# Side-chain replacements in an antibody Fv against gamma-glutamylcyclotransferase

Target, gamma-glutamylcyclotransferase from a Pseudobdellovibrionaceae bacterium: MKNYIIGYGSLINTESQNITGQTLSSQPVFLQGYSRSWSVIYDDLQFCALGVYQNKSSQINVVLFEVENMQVFDQREHGYTRVELDRNLLTVWNQNEKIPATGKIWIYLPYEEKFGKPSEKHFIWQSYIDVILMGCLSVDDKFAQEFMKTTTGYRPEFLKEDRRDSAYLKALKTYNPETVDQILAGARQD

Starting Fv, numbered sequentially within VH and VL: VH: EVQLLESGGGVVQPGGSLRLSCAASGFSLSTLANNWVRQAPGRGLEWVSAISNSGDKTYYADSVKGRFTISRDNSKNTLYLQMNSLRAEDTAVYYCAKDDVVFFLSRAVSYIAYWGQGTLVTVSS VL: DIVMTQSPLSLPVTPGEPASISCRSSQSLLDSRGDILLDWYLQKPGQSPQLLIYLASIRDSGVPDRFSGSGSGTDFTLKISRVEAEDVGVYYCMQRVQTPYTFGQGTRLEIK

Predicted structure:
């Protein structure tokens, strides 16, 4: 039986997926009924990450990827609630692809008590959003633009520069910080 | 390239003081935690001290607590170790080390990733 | 304090052969978030320590895939599938689940 995971943040990038565990296939899709925002906070690292929450009127672009071993992903993402999704919430990004007819589709949801926003105490780390946007760009330019359009709460004044000698960025085979900067400059919040 | 450069080591008598510096170039020390680790001649590694990314929390090995003080000057991008009441057993190469981070889903995990070249402290009468 | 015990302390190896280093902790290295806070370092002769493996099993960027880490709870292993001359040095495991952070005694790998 096959298992699929929804990547809505760093897991959009296939190289980031492979840090956690081996993945077998990956395709871009739309997910109905969820919103995405810069909304999950961690005090110890002064980190603000992406979260998703149910919102019946919203649609976000994500990645659906097949995994060989759910247990490895559960171990790494143990601080999240794993929820099975109805495949009817998914539609293809590429018209020549199809949503898998069988198998189980999973999403990891953050705990609600972790919700917050970017601030002087909780930064958006540059390397984190770089990996996400490079993952989006590997699909196509429109996917990266749709990510920015459908992700609320970006606060560029709380972007923390950490690009130099980031091991997280060094794992990328393709990295174009100028393209990422152009995408970020075109996005405005508030 | 990214560098951590320790300085301030030397020969000092028991009971004396030294201040070690670690100048960082190519990245900001305040993004993550910083550590001092030492290695006595011919011996293994011993963790000495850490300072959190915010600077609000400091930690020390029992062998140095009360004698050593870790600090960081973010405007100079420099980590310090003030060593007082030095003893012969404090003789070691002192390494500055900085954390890095990896991001899973929306969680971040840090680890000690970057090490300087070390500076030798010799405490002898 | 968490005591870290490495075995063997000296490891002579023929080039091209596998090597295995054991690290045992006096208590679990699993933190409250479920992460295994066990890292492996190599100190080559005359050099500073360098990171090989973090979180028990993840290779640092640029580390050859002949290095692998495994284990859970209190028992951990570093394996080198085919030892090369450049692998000579002292290998340390380290826990960072609680302060003071502690290292194993080191395993000196040498070419026979």

All structures and binding effects are model predictions, and experiments might show otherwise.

## VH R107L

The starting Fv, the current lead, has no reliable placement on the target, so the contacts of R107 in CDR-H3 are unknown. Leucine here is predicted to impair binding. The pose stays uncertain and offers no explanation.

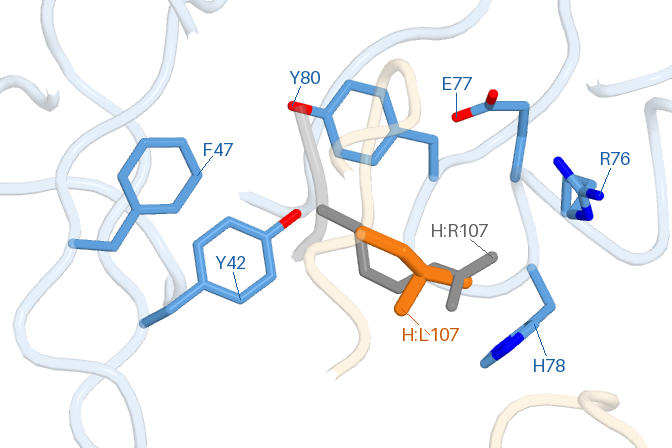
VH R107L near target Y42, R76 and E77, with the old side chain gray, the new one orange and target residues blue. In every panel, a dashed line is a polar contact in that particular model; the text goes by what most predictions agree on, which may be fewer bonds.

## VH V101F

This replacement enlarges a hydrophobic CDR-H3 residue whose partners are also undefined. Predicted binding is impaired, and the Fv remains unplaced.

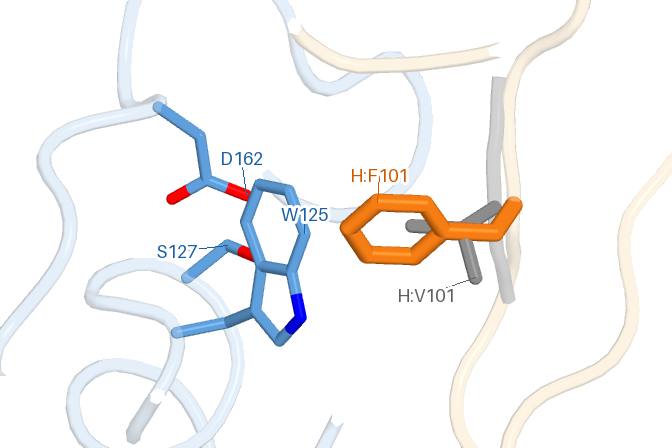
VH V101F with target W125, S127 and D162.

## VH R107Y

Tyrosine puts an aromatic ring in place of the arginine. It is predicted to impair binding, again without a settled pose. Both leucine and tyrosine remove a positive charge, which may matter here.

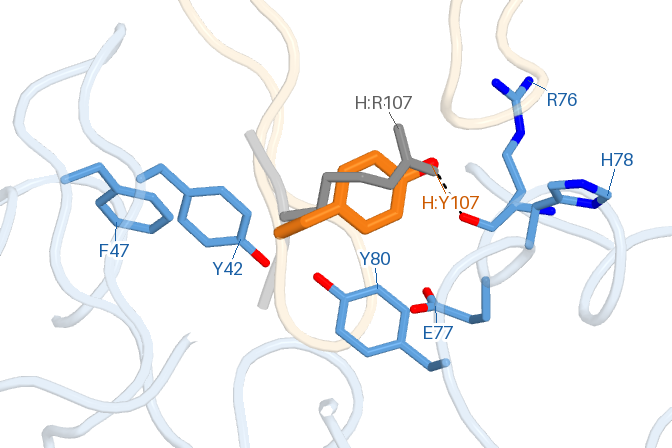
VH R107Y with target Y42, F47 and R76.

## VH S110G

S110, in CDR-H3 and without assignable contacts, loses its side chain. Predicted binding is essentially unchanged and the placement still uncertain, so serine stays.

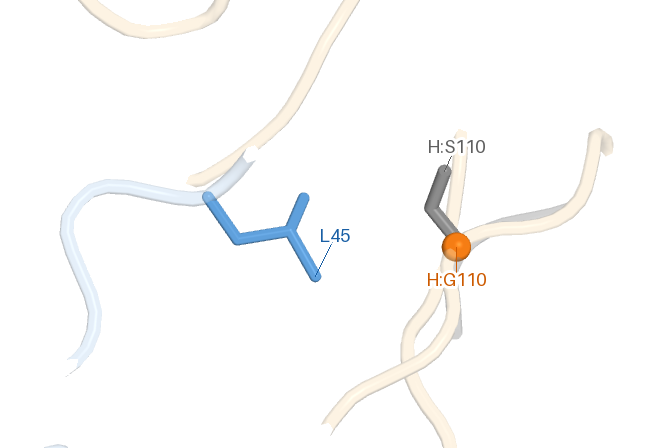
VH S110G with target L45.

## VH D100Y/L105M

Two CDR-H3 residues with unknown partners become an aromatic and a flexible hydrophobe. The pair is predicted to impair binding. No dependable pose emerges, and the effects cannot be separated.

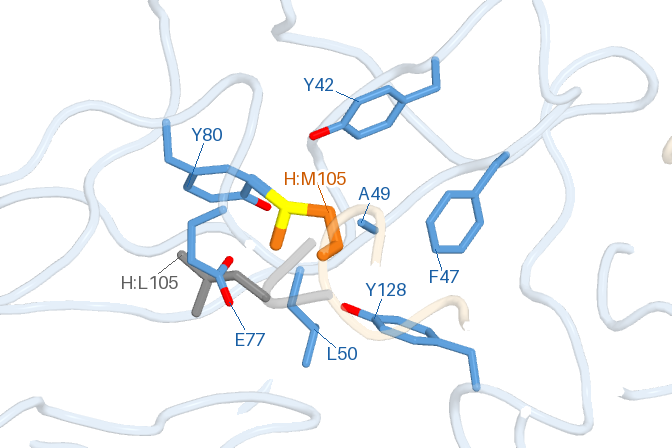
VH L105M with target Y42, E77 and Y80.

## VL S57D

This design adds a negative charge in CDR-L2, where S57 has no established contact. The replacement is predicted to improve binding and enters the current lead. The Fv now has a defined pose, with D57 forming a salt bridge to target R76. That charge pairing plausibly helps orient it.

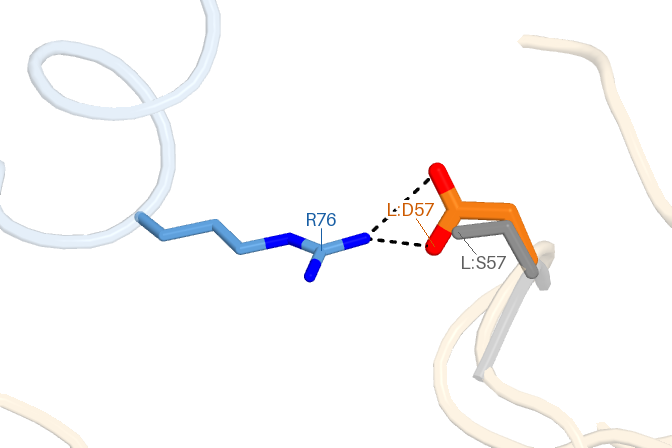
VL S57D with target R76.

## VH F103L

In the current lead, F103 of CDR-H3 lies against target F47, W125, Y128 and Y168. Leucine is predicted to impair binding severely. The defined pose is lost, suggesting that this aromatic cluster needs a broad ring and that hydrophobicity alone is insufficient.

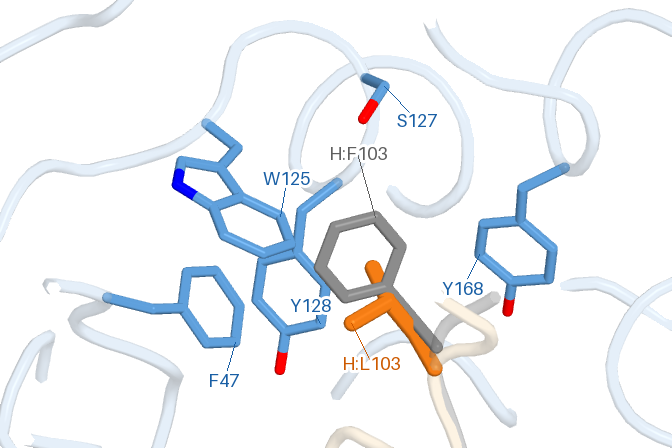
VH F103L with target F47, W125, Y128 and Y168.

## VH L105V / VL I36L

VH L105 rests against target Y8, L11, E77, Y80 and Y108, and its backbone hydrogen-bonds to E77 and Y128. VL I36, in CDR-L1, only grazes target Q75. Together the replacements are predicted to impair binding greatly, leaving no reliable pose. Valine's branching near the backbone might distort CDR-H3, but the VL change could also contribute.

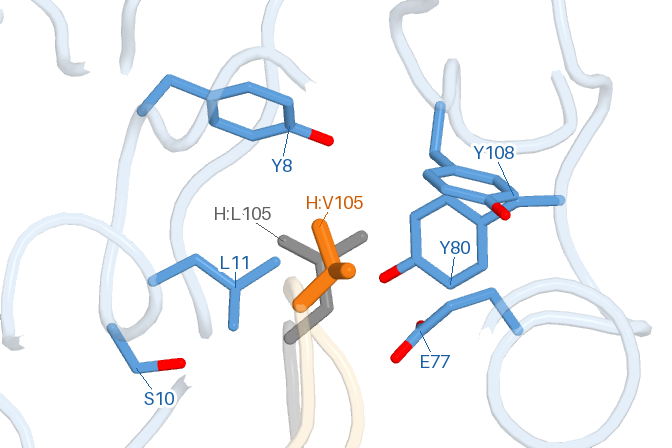
VH L105V with target Y8, L11, E77 and Y80.

## VH F104Y/Y114N

Within CDR-H3, F104 contacts target I19 and R76 and makes a backbone hydrogen bond to S10, while Y114 bonds to the backbone of target D165. A large impairment of binding is predicted, and the placement becomes uncertain. The added hydroxyl may fit poorly beside I19, or asparagine may be too short to reach D165.

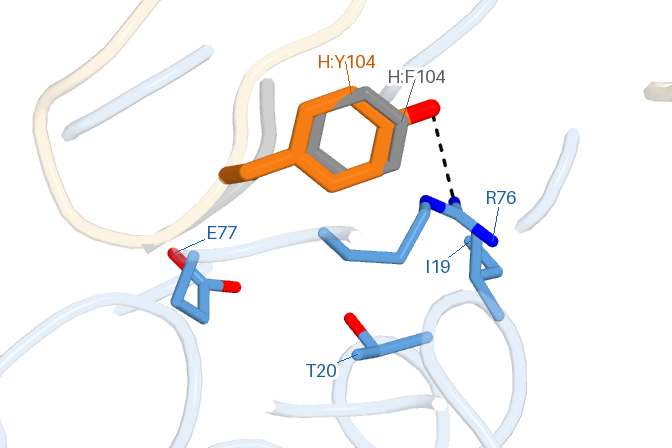
VH F104Y with target I19, T20 and R76.

## VH R107N

R107 now hydrogen-bonds to the backbone of target R76 and lies against H78. Asparagine is predicted to impair binding. It merely brushes target Y42, R76 and E77. VH S106 gains hydrogen bonds to Y42 and E77, but VH L105 loses its contact with Y80 and its bond to Y128. A short, neutral residue seems a poor substitute for a long, basic one.

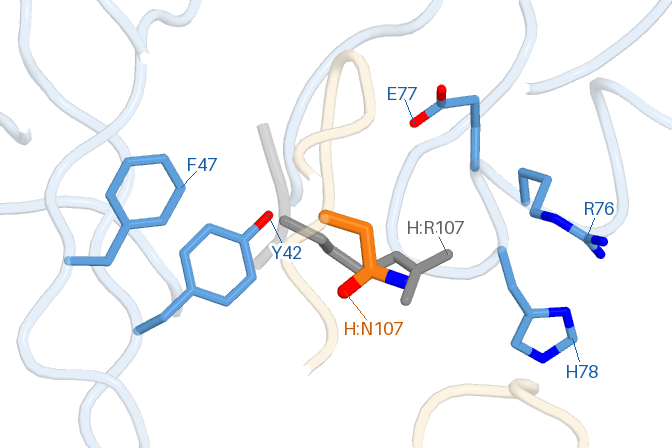
VH R107N with target Y42, R76, E77 and H78.

## VH F103D

Aspartate replaces the ring that sits among target F47, W125, Y128 and Y168. The model predicts sharply impaired binding and cannot place the Fv reliably. As with leucine, lost aromatic packing is the likely cause, perhaps compounded by burying a charge.

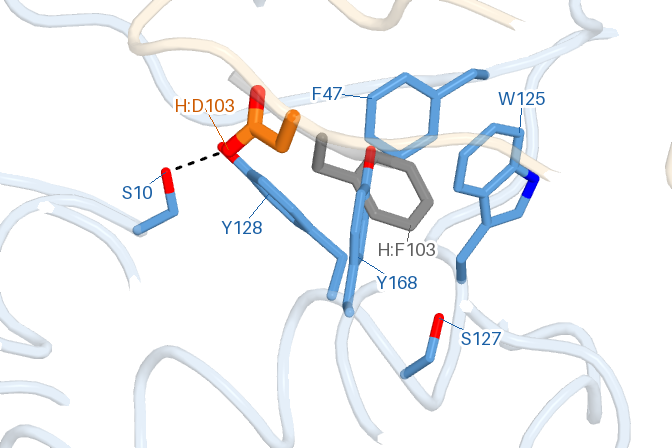
VH F103D with target F47, W125, Y128 and Y168.

## VL D35I

D35 in CDR-L1 makes only glancing contact with target H78. Isoleucine leaves predicted binding about the same and is not retained. It packs against target R76, but VH S106 loses a hydrogen bond to Y42 and VH R107 loses its contacts with R76 and H78. The gain and losses may cancel.

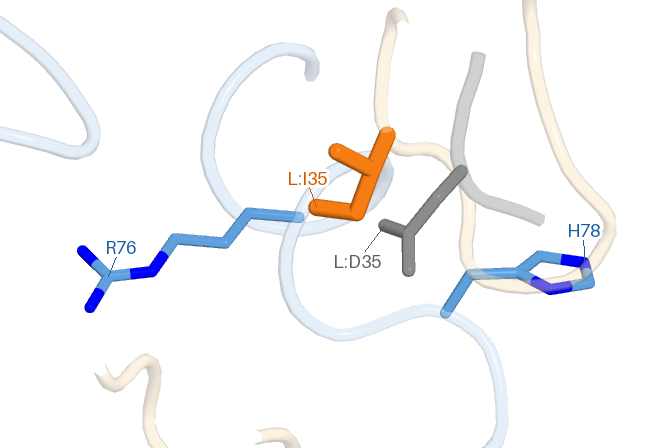
VL D35I with target R76 and H78.

## VH L105D/R107K

L105 sits among target Y8, L11, E77, Y80 and Y108, while R107 engages R76 and H78. The double replacement is predicted to improve binding and becomes the current lead.

D105 hydrogen-bonds to the backbone of target G9, S10 and L11, and K107 lies against Y42 with a backbone bond to Y80. VH T31 and S106 gain backbone bonds, while S106 loses its side-chain bond to Y42 and VL R33 its bond to H78. Consecutive backbone NH groups often cradle a carboxylate, which could explain the gain, and lysine preserves a long, positive side chain. Neither replacement can be credited alone.

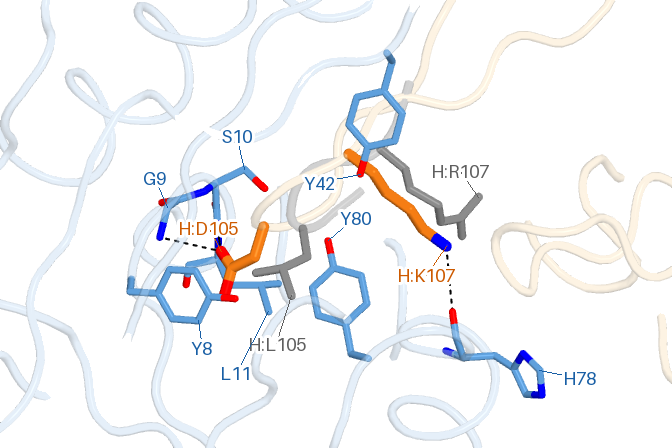
VH L105D/R107K with target G9, S10, L11, Y42 and Y80.

## VH D105L/S110F

D105 binds the backbone of target G9 to L11, whereas S110 scarcely reaches target L45. Restoring leucine while adding phenylalanine is predicted to impair binding heavily, and the pose is no longer reliable. Leucine cannot make the carboxylate's hydrogen bonds, though crowding by F110 may also be responsible.

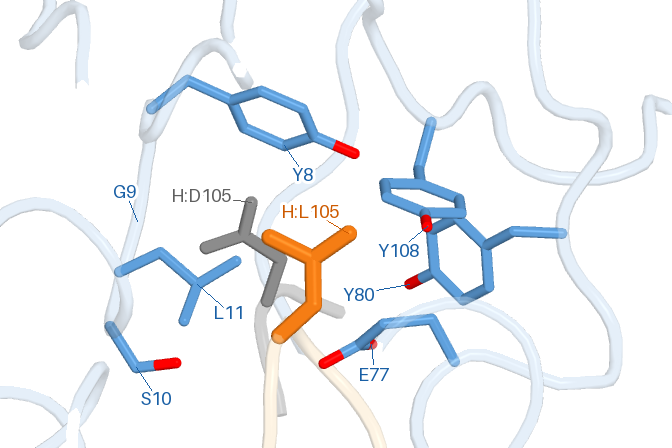
VH D105L with target G9, S10, L11 and Y80.

## VH D100S

D100 has only marginal contact with target A167 and Y168. Serine is predicted to improve binding greatly and joins the current lead.

S100 hydrogen-bonds to the backbone of target D165 and A167. VH F104 gains packing against I19 and VH D105 a bond to S10, although F104 loses its backbone bond to S10, D105 its contact with Y8, and VH T31 its bond to K160. A small, neutral hydroxyl probably suits this acidic loop better than a carboxylate.

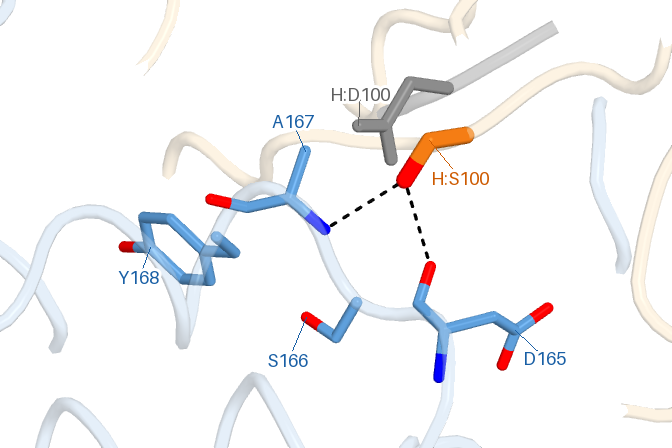
VH D100S with target D165, A167 and Y168.

## VH G26I/S110D

G26 in CDR-H1 and S110 in CDR-H3 lightly touch target R164 and L45, respectively. For this pair, the prediction is impaired binding. I26 still only skims R164, and D110 packs against L45. VH T31 and F103 pick up contacts with target K160 and S127, but VH D105 loses its hydrogen bonds to S10 and Y80. That disruption may outweigh the gains, though either replacement could cause it.

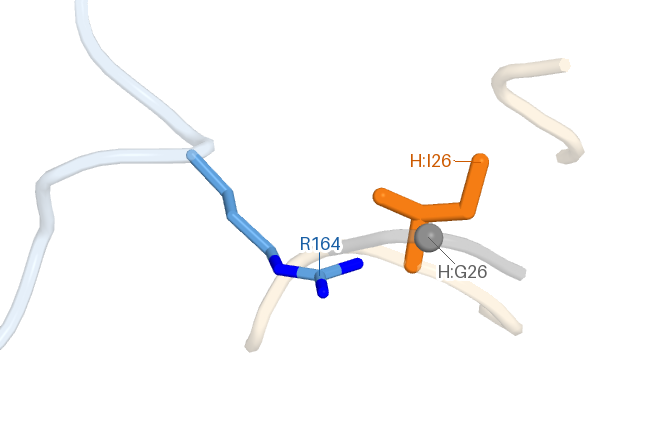
VH G26I with target R164.

## The resulting Fv

The best design carries VH D100S/L105D/R107K and VL S57D. It has a confidently modelled interface and is predicted to bind far better than the starting Fv.

Final sequence: VH: EVQLLESGGGVVQPGGSLRLSCAASGFSLSTLANNWVRQAPGRGLEWVSAISNSGDKTYYADSVKGRFTISRDNSKNTLYLQMNSLRAEDTAVYYCAKDSVVFFDSKAVSYIAYWGQGTLVTVSS VL: DIVMTQSPLSLPVTPGEPASISCRSSQSLLDSRGDILLDWYLQKPGQSPQLLIYLADIRDSGVPDRFSGSGSGTDFTLKISRVEAEDVGVYYCMQRVQTPYTFGQGTRLEIK

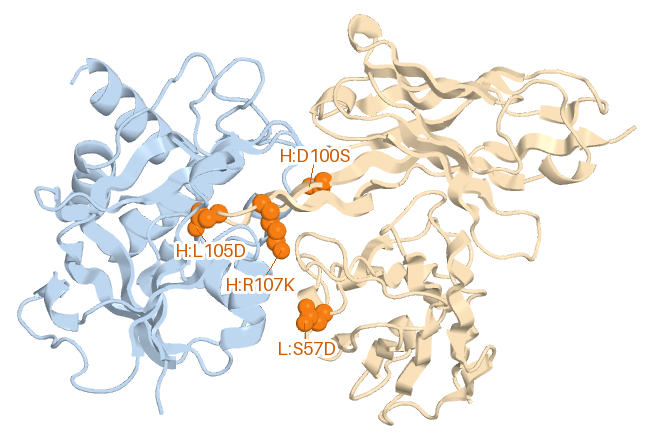
The final complex, with the target pale blue, the Fv pale orange and side chains that differ from the start as orange spheres.

## What the predictions favor

CDR-H3 carries most of the interface. The predictions favor phenylalanine at VH 103 for the target's aromatic cluster of F47, W125, Y128 and Y168, and a small hydroxyl at VH 100 for the backbone of D165 and A167. Single replacements support both preferences.

Aspartate at VH 105 and lysine at VH 107 are favored as a pair. In the final model, D105 bonds to target S10 and Y128 despite lying near the like-charged E77, and K107 engages Q75 and R76. VH F104 covers target I19 and R76, VH S106 bonds to Y42 and E77, and VH K98 and Y114 hold D165. Aspartate at VL 57 is also favored, although its salt bridge to target R76 is not evident in the final model.

The predictions argue against leucine or aspartate at VH 103, uncharged residues at VH 107, phenylalanine at VH 101, and changes that disturb the hydrogen bonds of VH D105. Extra packing at the edge, as with VL D35I, brings no predicted benefit when central contacts are lost.